# Exploring a minibinder interface with a sulfur carrier protein

The starting design is a 74-residue minibinder that lays two helices against the strands and loops of its target, the molybdopterin synthase sulfur carrier subunit from Actinomycetota.

Target sequence: MRVAAAALWVDMAVDGIGLLTGRPAGFDREVSPYTGPMAVLRLFASVRVAAGTGKLNIPGNTVGDVLTAASHKFGDEYAGVAANCRVWLNGESADPADAVTDDDEVALLPPVSGG

Starting binder sequence: EPISEEDLRAALKFMLKARKRSPEGLRELLEWAIGQYGARRVYDILRREAENNPRFRRLFEAVREELERAIAAQ

The predicted pose of the binder on its target:
């Protein structure tokens, strides 16, 4: 099974009451859809190849959120390449804690290694 | 090679934001692009984009001297 054509999220609260108290339910995700900002993620060179695309919209409140969401979307091969990239926000070097608003551009620039 | 041209066009669009926000950021992005794609390719594609787009013309004017120096140093 199966490809979700839309970004559908489901609260898969774990039955066991102890596991549920914090993680899935305690973070208020059991019934809430994502309503925060969507950034544009730009991927270049080797990280573009690893993702299979050079541009997409990604949810996140911070640069770090955007990067984590992208790694979940594209998988481990992408994540390994992305870990070596410089991260930029709107033309300036960025930190994971930097806030993101709608239509901000986060870019990943792989190191220049000559091929 | 076709991928590198699409990459470069996207990098130039991102540089438009850097030009508006940070001269230091623009310089770093330009140096990265020169290393990634080659100074001649950056120059040629940016010059072509500048013919029909005032934002790219202003970018070309802002980075032209550094590109010419990098080409001459090859």
């Amino acid at each position: 099974m199966r490809v979700a054509a839309a970004a559908l999220w489901v609260d898969m609260a774990v039955d066991g009451i102890g596991l549920l108290t914090g993680r899935p339910a305690g973070f208020d995700r059991e019934v809430s859809p994502y309503t925060g900002p969507m950034a544009v993620l730009r991927l270049f060179a080797s990280v573009r190849v690893a993702a299979g695309t050079g541009k997409l919209n990604i949810p996140g409140n911070t640069v770090g959120d955007v990067l984590t969401a992208a790694s979940h979307k594209f998988g481990d091969e992408y994540a390994g390449v992305a870990a070596n990239c410089r991260v930029w926000l709107n033309g300036e070097s960025a930190d994971p804690a930097d806030a993101v608003t709608d239509d901000d551009e986060v870019a990943l620039l792989p190191p220049v290694s000559g091929g | 090679e076709p991928i590198s041209e699409e990459d470069l066009r996207a990098a130039l669009k991102f540089m438009l934001k850097a030009r508006k926000r940070s001269p230091e950021g623009l310089r770093e992005l330009l140096e990265w692009a020169i290393g990634q794609y080659g100074a001649r390719r950056v120059y040629d594609i940016l010059r072509r984009e500048a013919e029909n787009n005032p934002r790219f013309r202003r970018l070309f004017e802002a980075v032209r001297e550094e590109l010419e120096r990098a080409i001459a140093a090859q």

On the binder's first helix, Asp7, Ala10 and Ala11 cover target Phe44, while Glu6 and Asp7 pair with target Arg48. On the second, Leu29 meets target Trp88 and Leu109, and Trp32 lies against target Phe44, Leu109 and Val112.

All structures and effects here come from computer prediction, not measurement. Each variant is built on and compared with the template, the best design so far. Mutations always refer to the binder.

## The helices across target Phe44 and Trp88

What happens when F14N in the first helix is combined with E28L in the second?

Prediction: The variant is a much poorer predicted binder, with no reliable placement on the target. In the template, Phe14 touches target Trp88, Gly91 and Ala107, and binder Glu28 also meets that tryptophan. A small polar asparagine may cover this surface badly, but either mutation could be responsible.

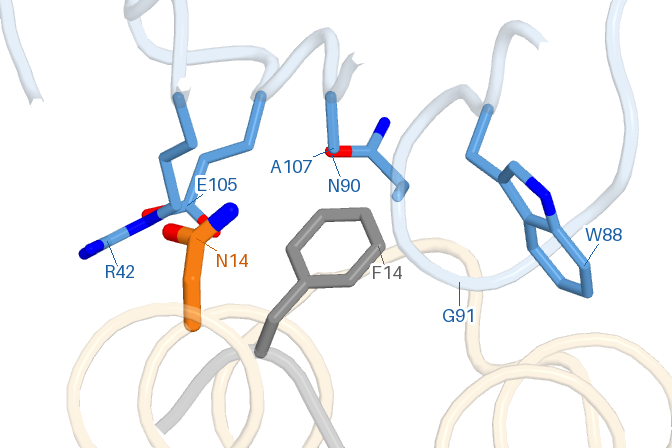
F14N overlaid on the template's pose near target Trp88, Gly91 and Ala107, with the old side chain gray, the new one orange and target residues blue. Throughout, dashed lines are the polar contacts of just the one model drawn; the text counts only contacts that most of the models share.

How does the second helix respond to L29Q and W32N?

Prediction: The modelled interaction gets far weaker, and no dependable pose emerges. Both original residues cover target Leu109, and binder Trp32 also hydrogen-bonds to the backbone of target Pro110. Two polar amides are probably poor replacements for so much hydrophobic surface.

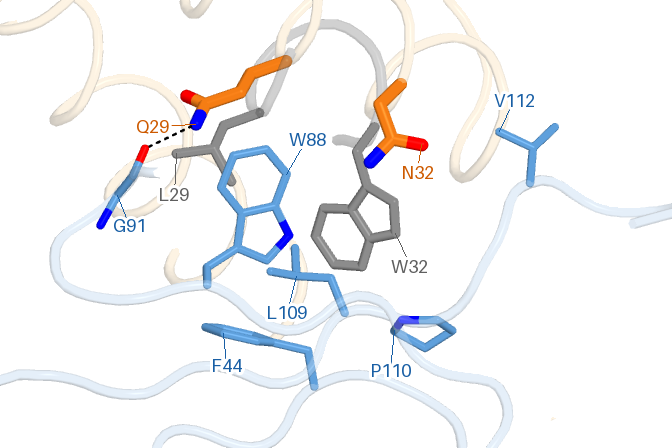
W32N and L29Q beside target Phe44, Trp88, Leu109 and Pro110.

What about D7A and Q36K, one on each helix?

Prediction: The pair is predicted to destabilize the complex greatly, leaving its arrangement uncertain. Alanine cannot reproduce the salt bridge from binder Asp7 to target Arg48, or its hydrogen bond to the target's Ala45 backbone. That loss may matter, as may adding a charge where binder Gln36 rests against the same alanine.

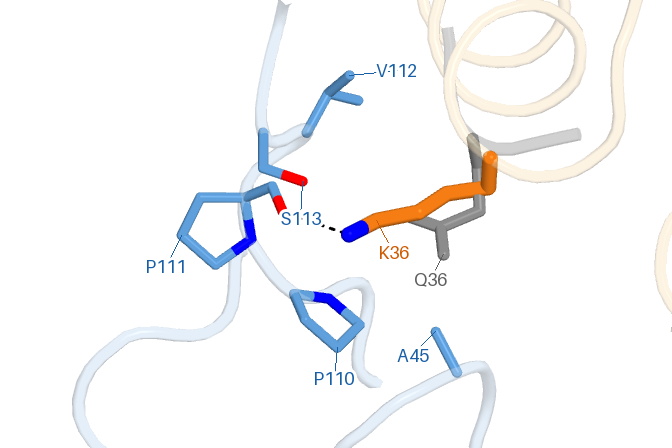
Q36K with target Ala45, Pro110 and Val112.

What follows from I3E in the first helix and G25A in the second?

Prediction: The modelled interface improves, and both mutations enter the template. Binder Glu3, like the isoleucine, only grazes target Arg48, though its charge is complementary. Binder Ala25 brushes target Glu92 as well as Trp88 and Gly91, and may steady the helix better than glycine. Elsewhere, binder Lys17 gains a salt bridge to target Glu105, and binder Arg21 reaches target Gly91.

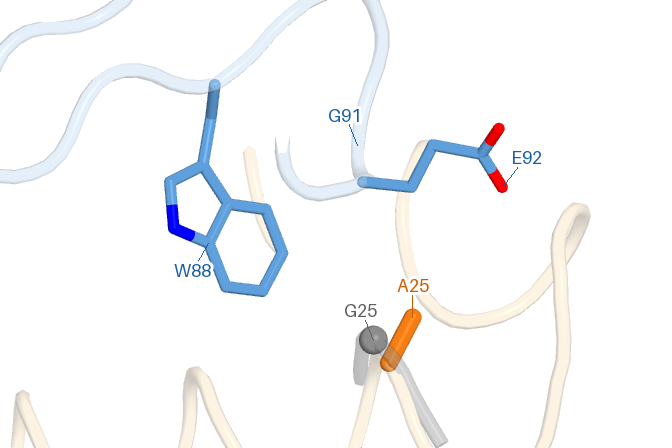
G25A near target Trp88, Gly91 and Glu92.

How do D7E and F14L affect the first helix's fit?

Prediction: Together they are predicted to boost binding, and both are carried forward. The longer Glu7 keeps aspartate's contacts and also lies against target Arg48. Binder Leu14 sits more lightly than phenylalanine and leaves target Trp88, while binder Trp32 gains contact with target Arg86. Glutamate's extra reach may help, though the two effects cannot be separated.

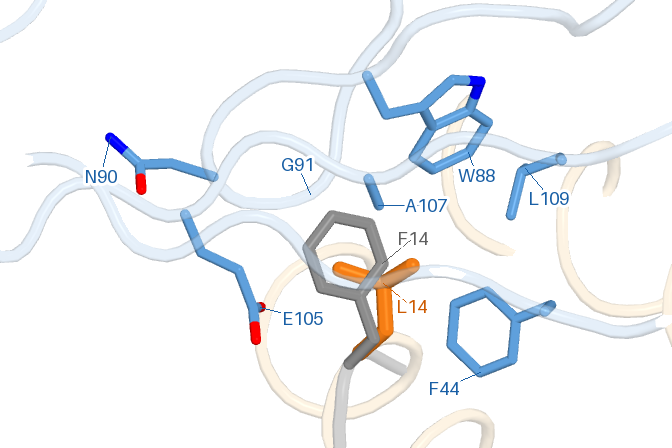
F14L among target Phe44, Trp88, Gly91 and Ala107.

## The target's Leu109 patch and its surroundings

What if R21K accompanies W32R in the second helix?

Prediction: The modelled interface deteriorates sharply. Binder Arg32 hydrogen-bonds to the target backbone but leaves target Phe44 and Val112, and brings positive charge close to target Arg86. Binder Lys21 lacks arginine's salt bridge to target Glu92. Repulsion and lost hydrophobic cover plausibly outweigh gains elsewhere, including a bridge from binder Glu3 to target Arg48.

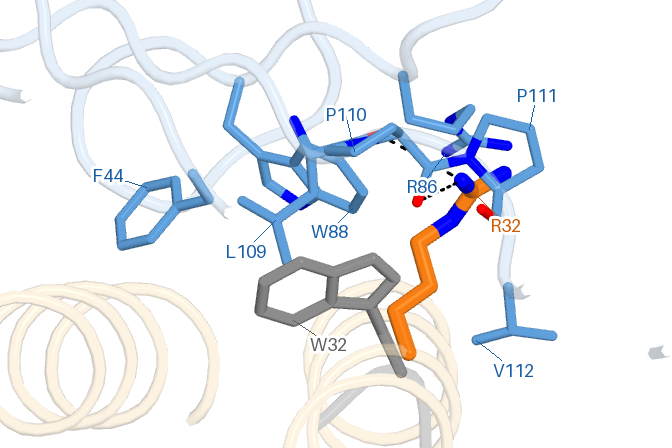
W32R with target Phe44, Arg86, Leu109 and Pro110.

How does W32R fare when paired with E3W instead?

Prediction: This variant is also a far poorer predicted binder, and it cannot be placed with confidence. The template's Glu3 only skims target Arg48, whereas its Trp32 is extensively engaged. The shared W32R is therefore the likelier cause, although neither variant tests it alone.

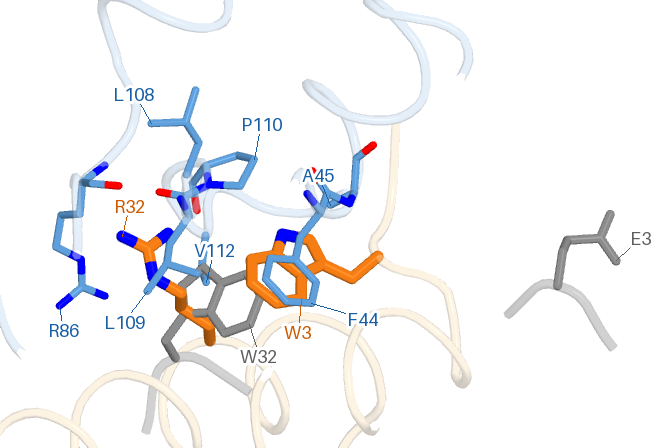
W32R and E3W overlaid on the template's pose, with target Phe44, Arg86 and Leu109.

What do two β-branched residues, W32V and Q36T, do in the second helix?

Prediction: They are predicted to diminish binding greatly. Binder Val32 still touches target Phe44 and Leu109, but loses Arg86, Val112 and the Pro110 hydrogen bond. Binder Thr36 bonds to the backbone of target Ala45, while the pose shifts and binder Glu7 and Ala10 leave target Phe44. Valine may be too small to maintain the original seating.

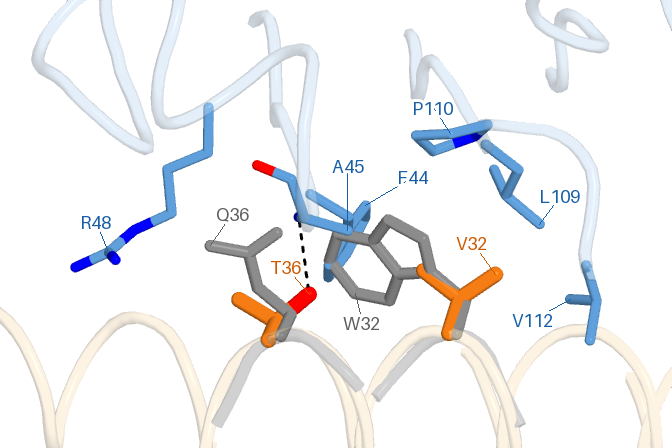
W32V and Q36T near target Phe44, Ala45 and Leu109, with the old binder overlaid on the new pose.

## From target Arg48 across to the Gly91 loop

What comes of E7V together with the reversion L14F?

Prediction: The modelled interaction becomes much weaker. Binder Phe14 regains target Trp88, but binder Val7 offers only packing, without the salt bridge to target Arg48 or the hydrogen bond to Ala45. Since earlier templates accommodate phenylalanine, losing the carboxylate seems the likelier explanation.

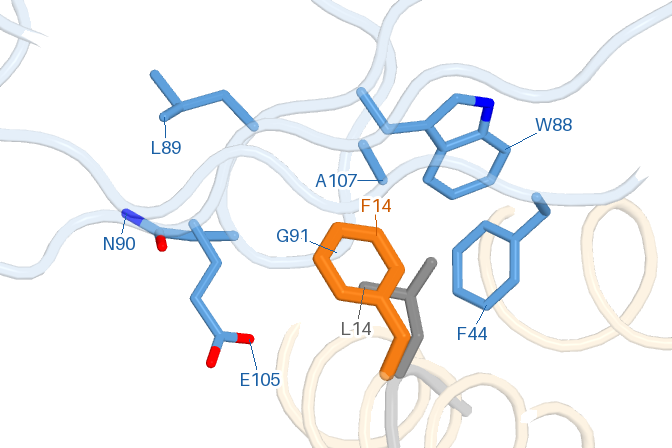
L14F beside target Trp88, Asn90, Gly91 and Ala107.

How does the interface take an aromatic substitution on each helix, R21Y and Y37W?

Prediction: The variant is a poorer predicted binder. Its Tyr21 lies along the target's Asn90 to Glu92 loop but cannot form arginine's salt bridge. Its Trp37 meets target Phe44 more fully than tyrosine, yet binder Trp32 loses target Arg86 and binder Gln36 loses target Ala45. The added bulk may unsettle its neighbours.

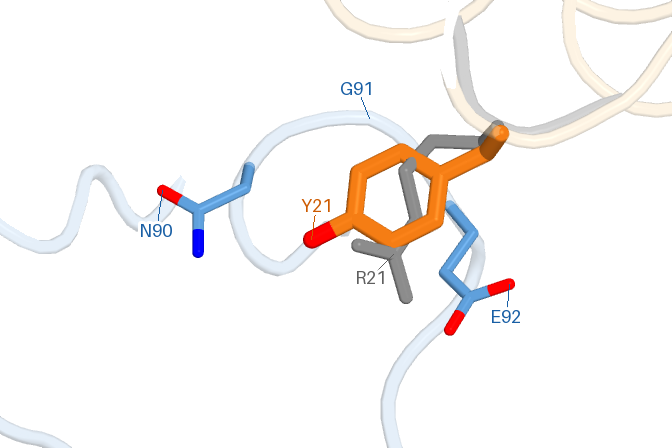
R21Y beside target Asn90, Gly91 and Glu92.

What if the tryptophan moves one helical turn, through L29W and W32Q?

Prediction: The move is predicted to destabilize the complex severely. Binder Trp29 keeps leucine's contact with target Trp88 and adds Phe44, but binder Gln32 retains only target Leu109 and makes no backbone hydrogen bond. A nearby ring apparently cannot stand in for the original.

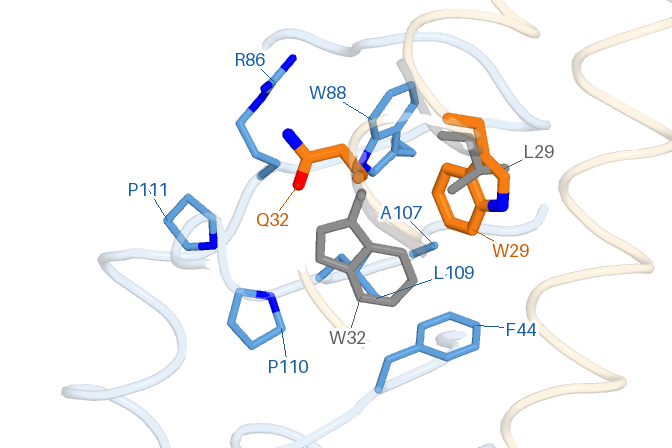
W32Q and L29W with target Phe44, Trp88 and Leu109.

What is the effect of enlarging two first-helix alanines with A10V and A18I?

Prediction: The modelled interface deteriorates greatly. Binder Val10 keeps target Arg42 and Phe44, and binder Ile18 presses more closely on target Trp88 and Gly91. However, binder Ala11, Lys17 and Arg21 all lose contacts, suggesting that the larger side chains prop the helix away.

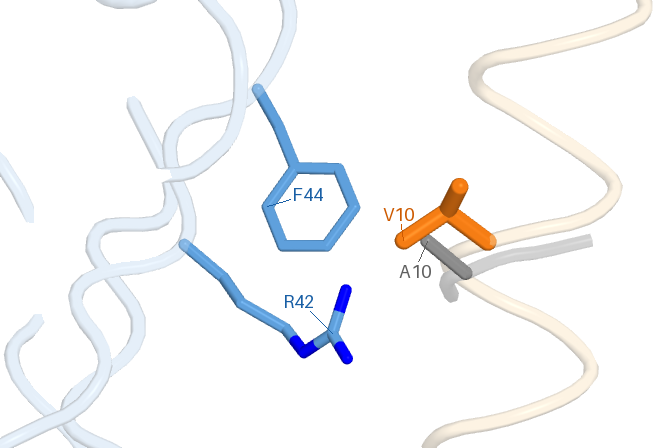
A10V against target Arg42 and Phe44.

How do opposite changes in polarity, L14E and Q36L, play out?

Prediction: Predicted binding is about the same, and the template stays. Binder Glu14 settles against target Phe44, which leucine only brushes, but approaches the like-charged target Glu105. Binder Leu36 touches target Ala45 just as glutamine does. The contacts do not show whether both mutations are tolerated or one offsets the other.

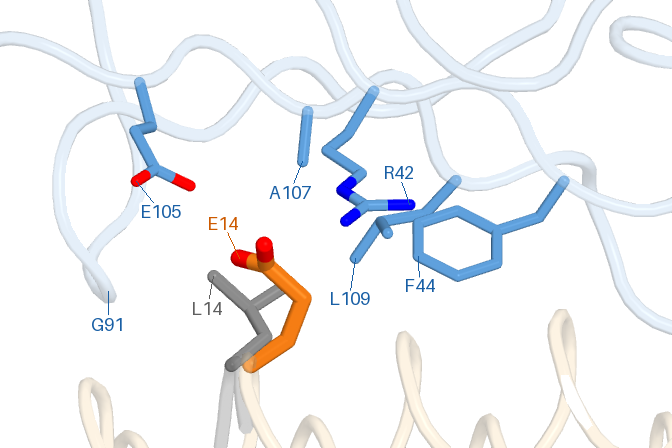
L14E near target Arg42, Phe44 and Glu105.

What happens with E7L and the aromatic exchange W32Y?

Prediction: These mutations are predicted to diminish binding sharply, and no trustworthy pose results. Leucine cannot make glutamate's polar links to target Arg48 and Ala45, while tyrosine may not reach the backbone of target Pro110 as tryptophan does. Whether tyrosine alone would serve remains open.

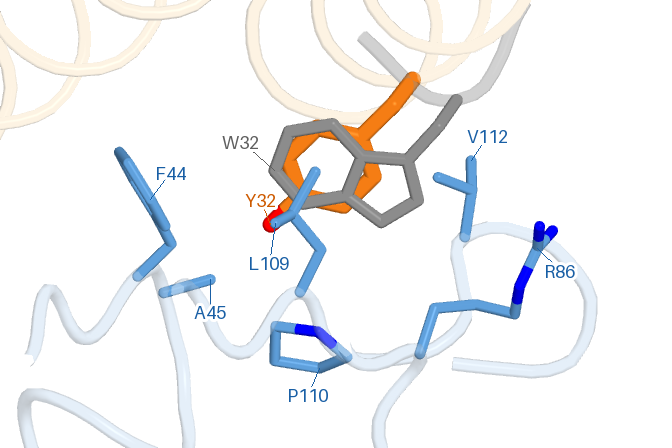
W32Y with target Phe44, Leu109, Pro110 and Val112.

## The rim and the binder's exposed surface

What results from K17F in the first helix and L29H in the second?

Prediction: The modelled interaction gets far weaker. Binder Phe17 touches target Glu105 without lysine's salt bridge and no longer meets target Asn90. Binder His29 stays on target Trp88 but is more polar than leucine. Either lost charge pairing or poorer hydrophobic packing could account for this.

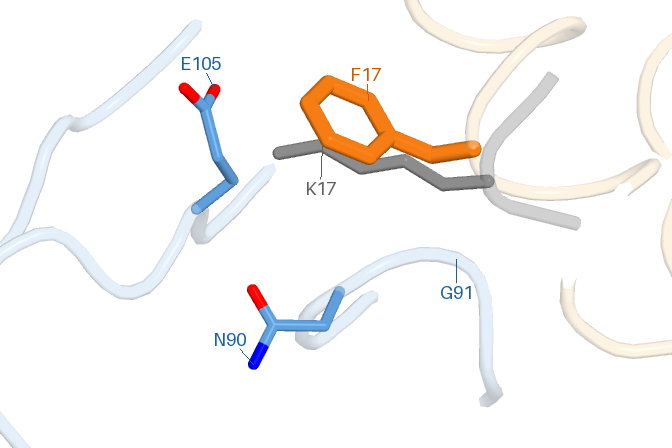
K17F near target Asn90, Gly91 and Glu105.

How do A25T and Q36K, toward opposite ends of the second helix, compare with the template?

Prediction: They yield a poorer predicted binder. Its Thr25 keeps alanine's contact with target Trp88, while its Lys36 trades packing on target Ala45 for glancing contacts with Ala45, Val112 and Ser113. Binder Arg21 also leaves target Gly91. Looser packing and threonine's lower helix preference may both contribute.

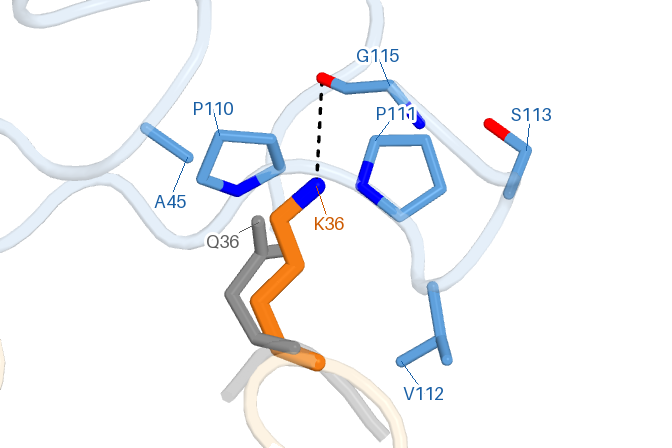
Q36K beside target Ala45, Val112 and Ser113.

What about A18M in the first helix with E28P in the second?

Prediction: The pair is predicted to destabilize the complex strongly. Binder Met18 rests on target Gly91, which alanine only skims, and binder Pro28 keeps target Trp88, but binder Arg21 loses its packing on target Gly91 and Glu92. Proline may distort its helix, or methionine may crowd the arginine.

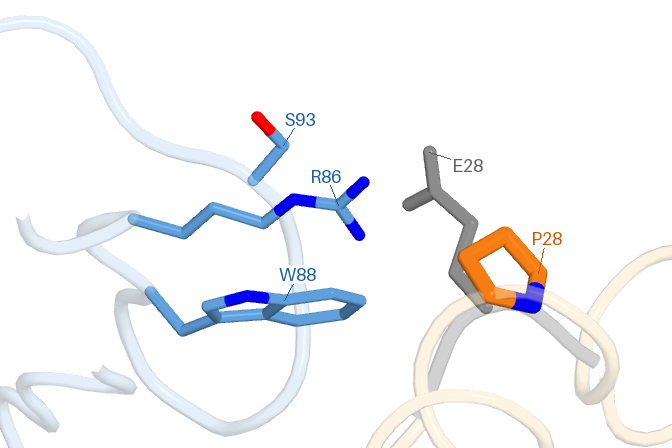
E28P with target Arg86, Trp88 and Ser93.

What do E1S at the binder's N-terminus and E5R early in the first helix do?

Prediction: The modelled interaction gets stronger, and both join the template. Neither position touches the target consistently before or after, so contacts do not explain the gain. An indirect effect of making this acidic end less negative is possible.

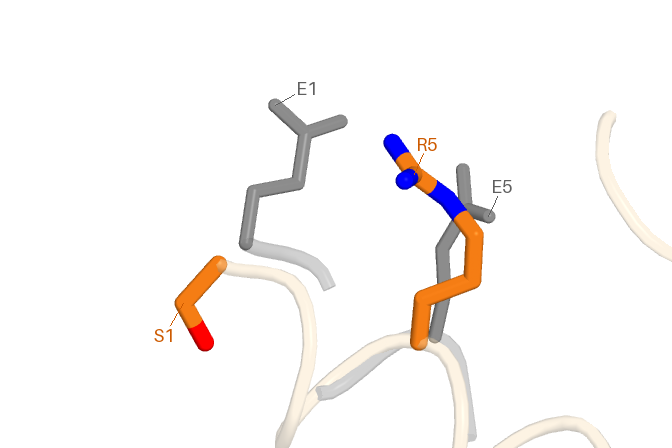
E1S and E5R, with no target residue near enough to draw.

How does the first helix fare with K13E and R21K?

Prediction: The modelled interaction is essentially unchanged, so neither is kept. Binder Glu13 forms a salt bridge to target Arg42, where lysine has no lasting contact. Binder Lys21 pairs with target Glu92 but lacks the hydrogen bond that the template's arginine now makes to the backbone of target Asn90. Binder Ala10 also leaves target Arg42, so gains and losses may cancel.

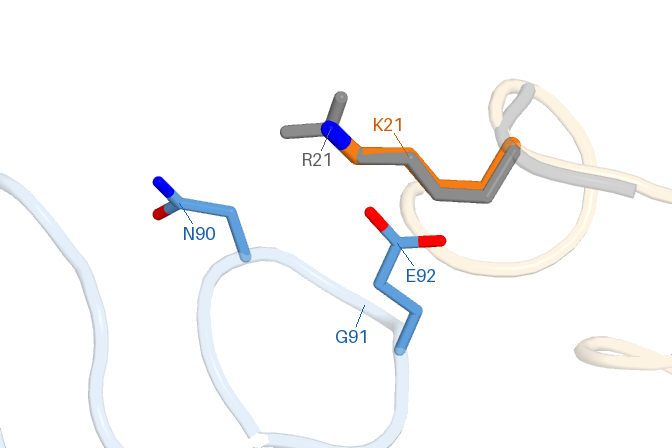
R21K beside target Asn90, Gly91 and Glu92.

## The whole interface

The best design carries E1S, I3E, E5R, D7E, F14L and G25A. It is a far better predicted binder than the starting design, with a confidently modelled interface.

Final binder sequence: SPESREELRAALKLMLKARKRSPEALRELLEWAIGQYGARRVYDILRREAENNPRFRRLFEAVREELERAIAAQ

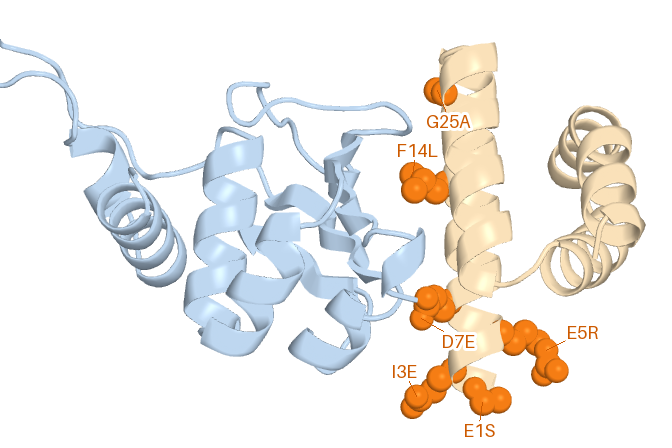
The final complex, with the target pale blue, the binder pale orange and side chains that differ from the start as orange spheres.

Because the mutations come in pairs, preferences at single positions are inferences. The predictions most consistently favor two binder anchors. One is tryptophan at 32, covering target Phe44, Leu109 and Val112 while bonding to the Pro110 backbone. The other is an acidic residue at 7, glutamate in the best design, engaging target Arg48 and the Ala45 backbone.

Around these, the predictions favor small side chains at binder positions 10, 18 and 25, leucine at 29 against target Trp88, lysine at 17 opposite target Glu105, and a basic residue at 21 by target Glu92. Binder position 14 appears more permissive. They argue against replacing either anchor, placing positive charge beside target Arg86 or at binder position 36, crowding the close-fitting alanines, and putting proline within the second helix.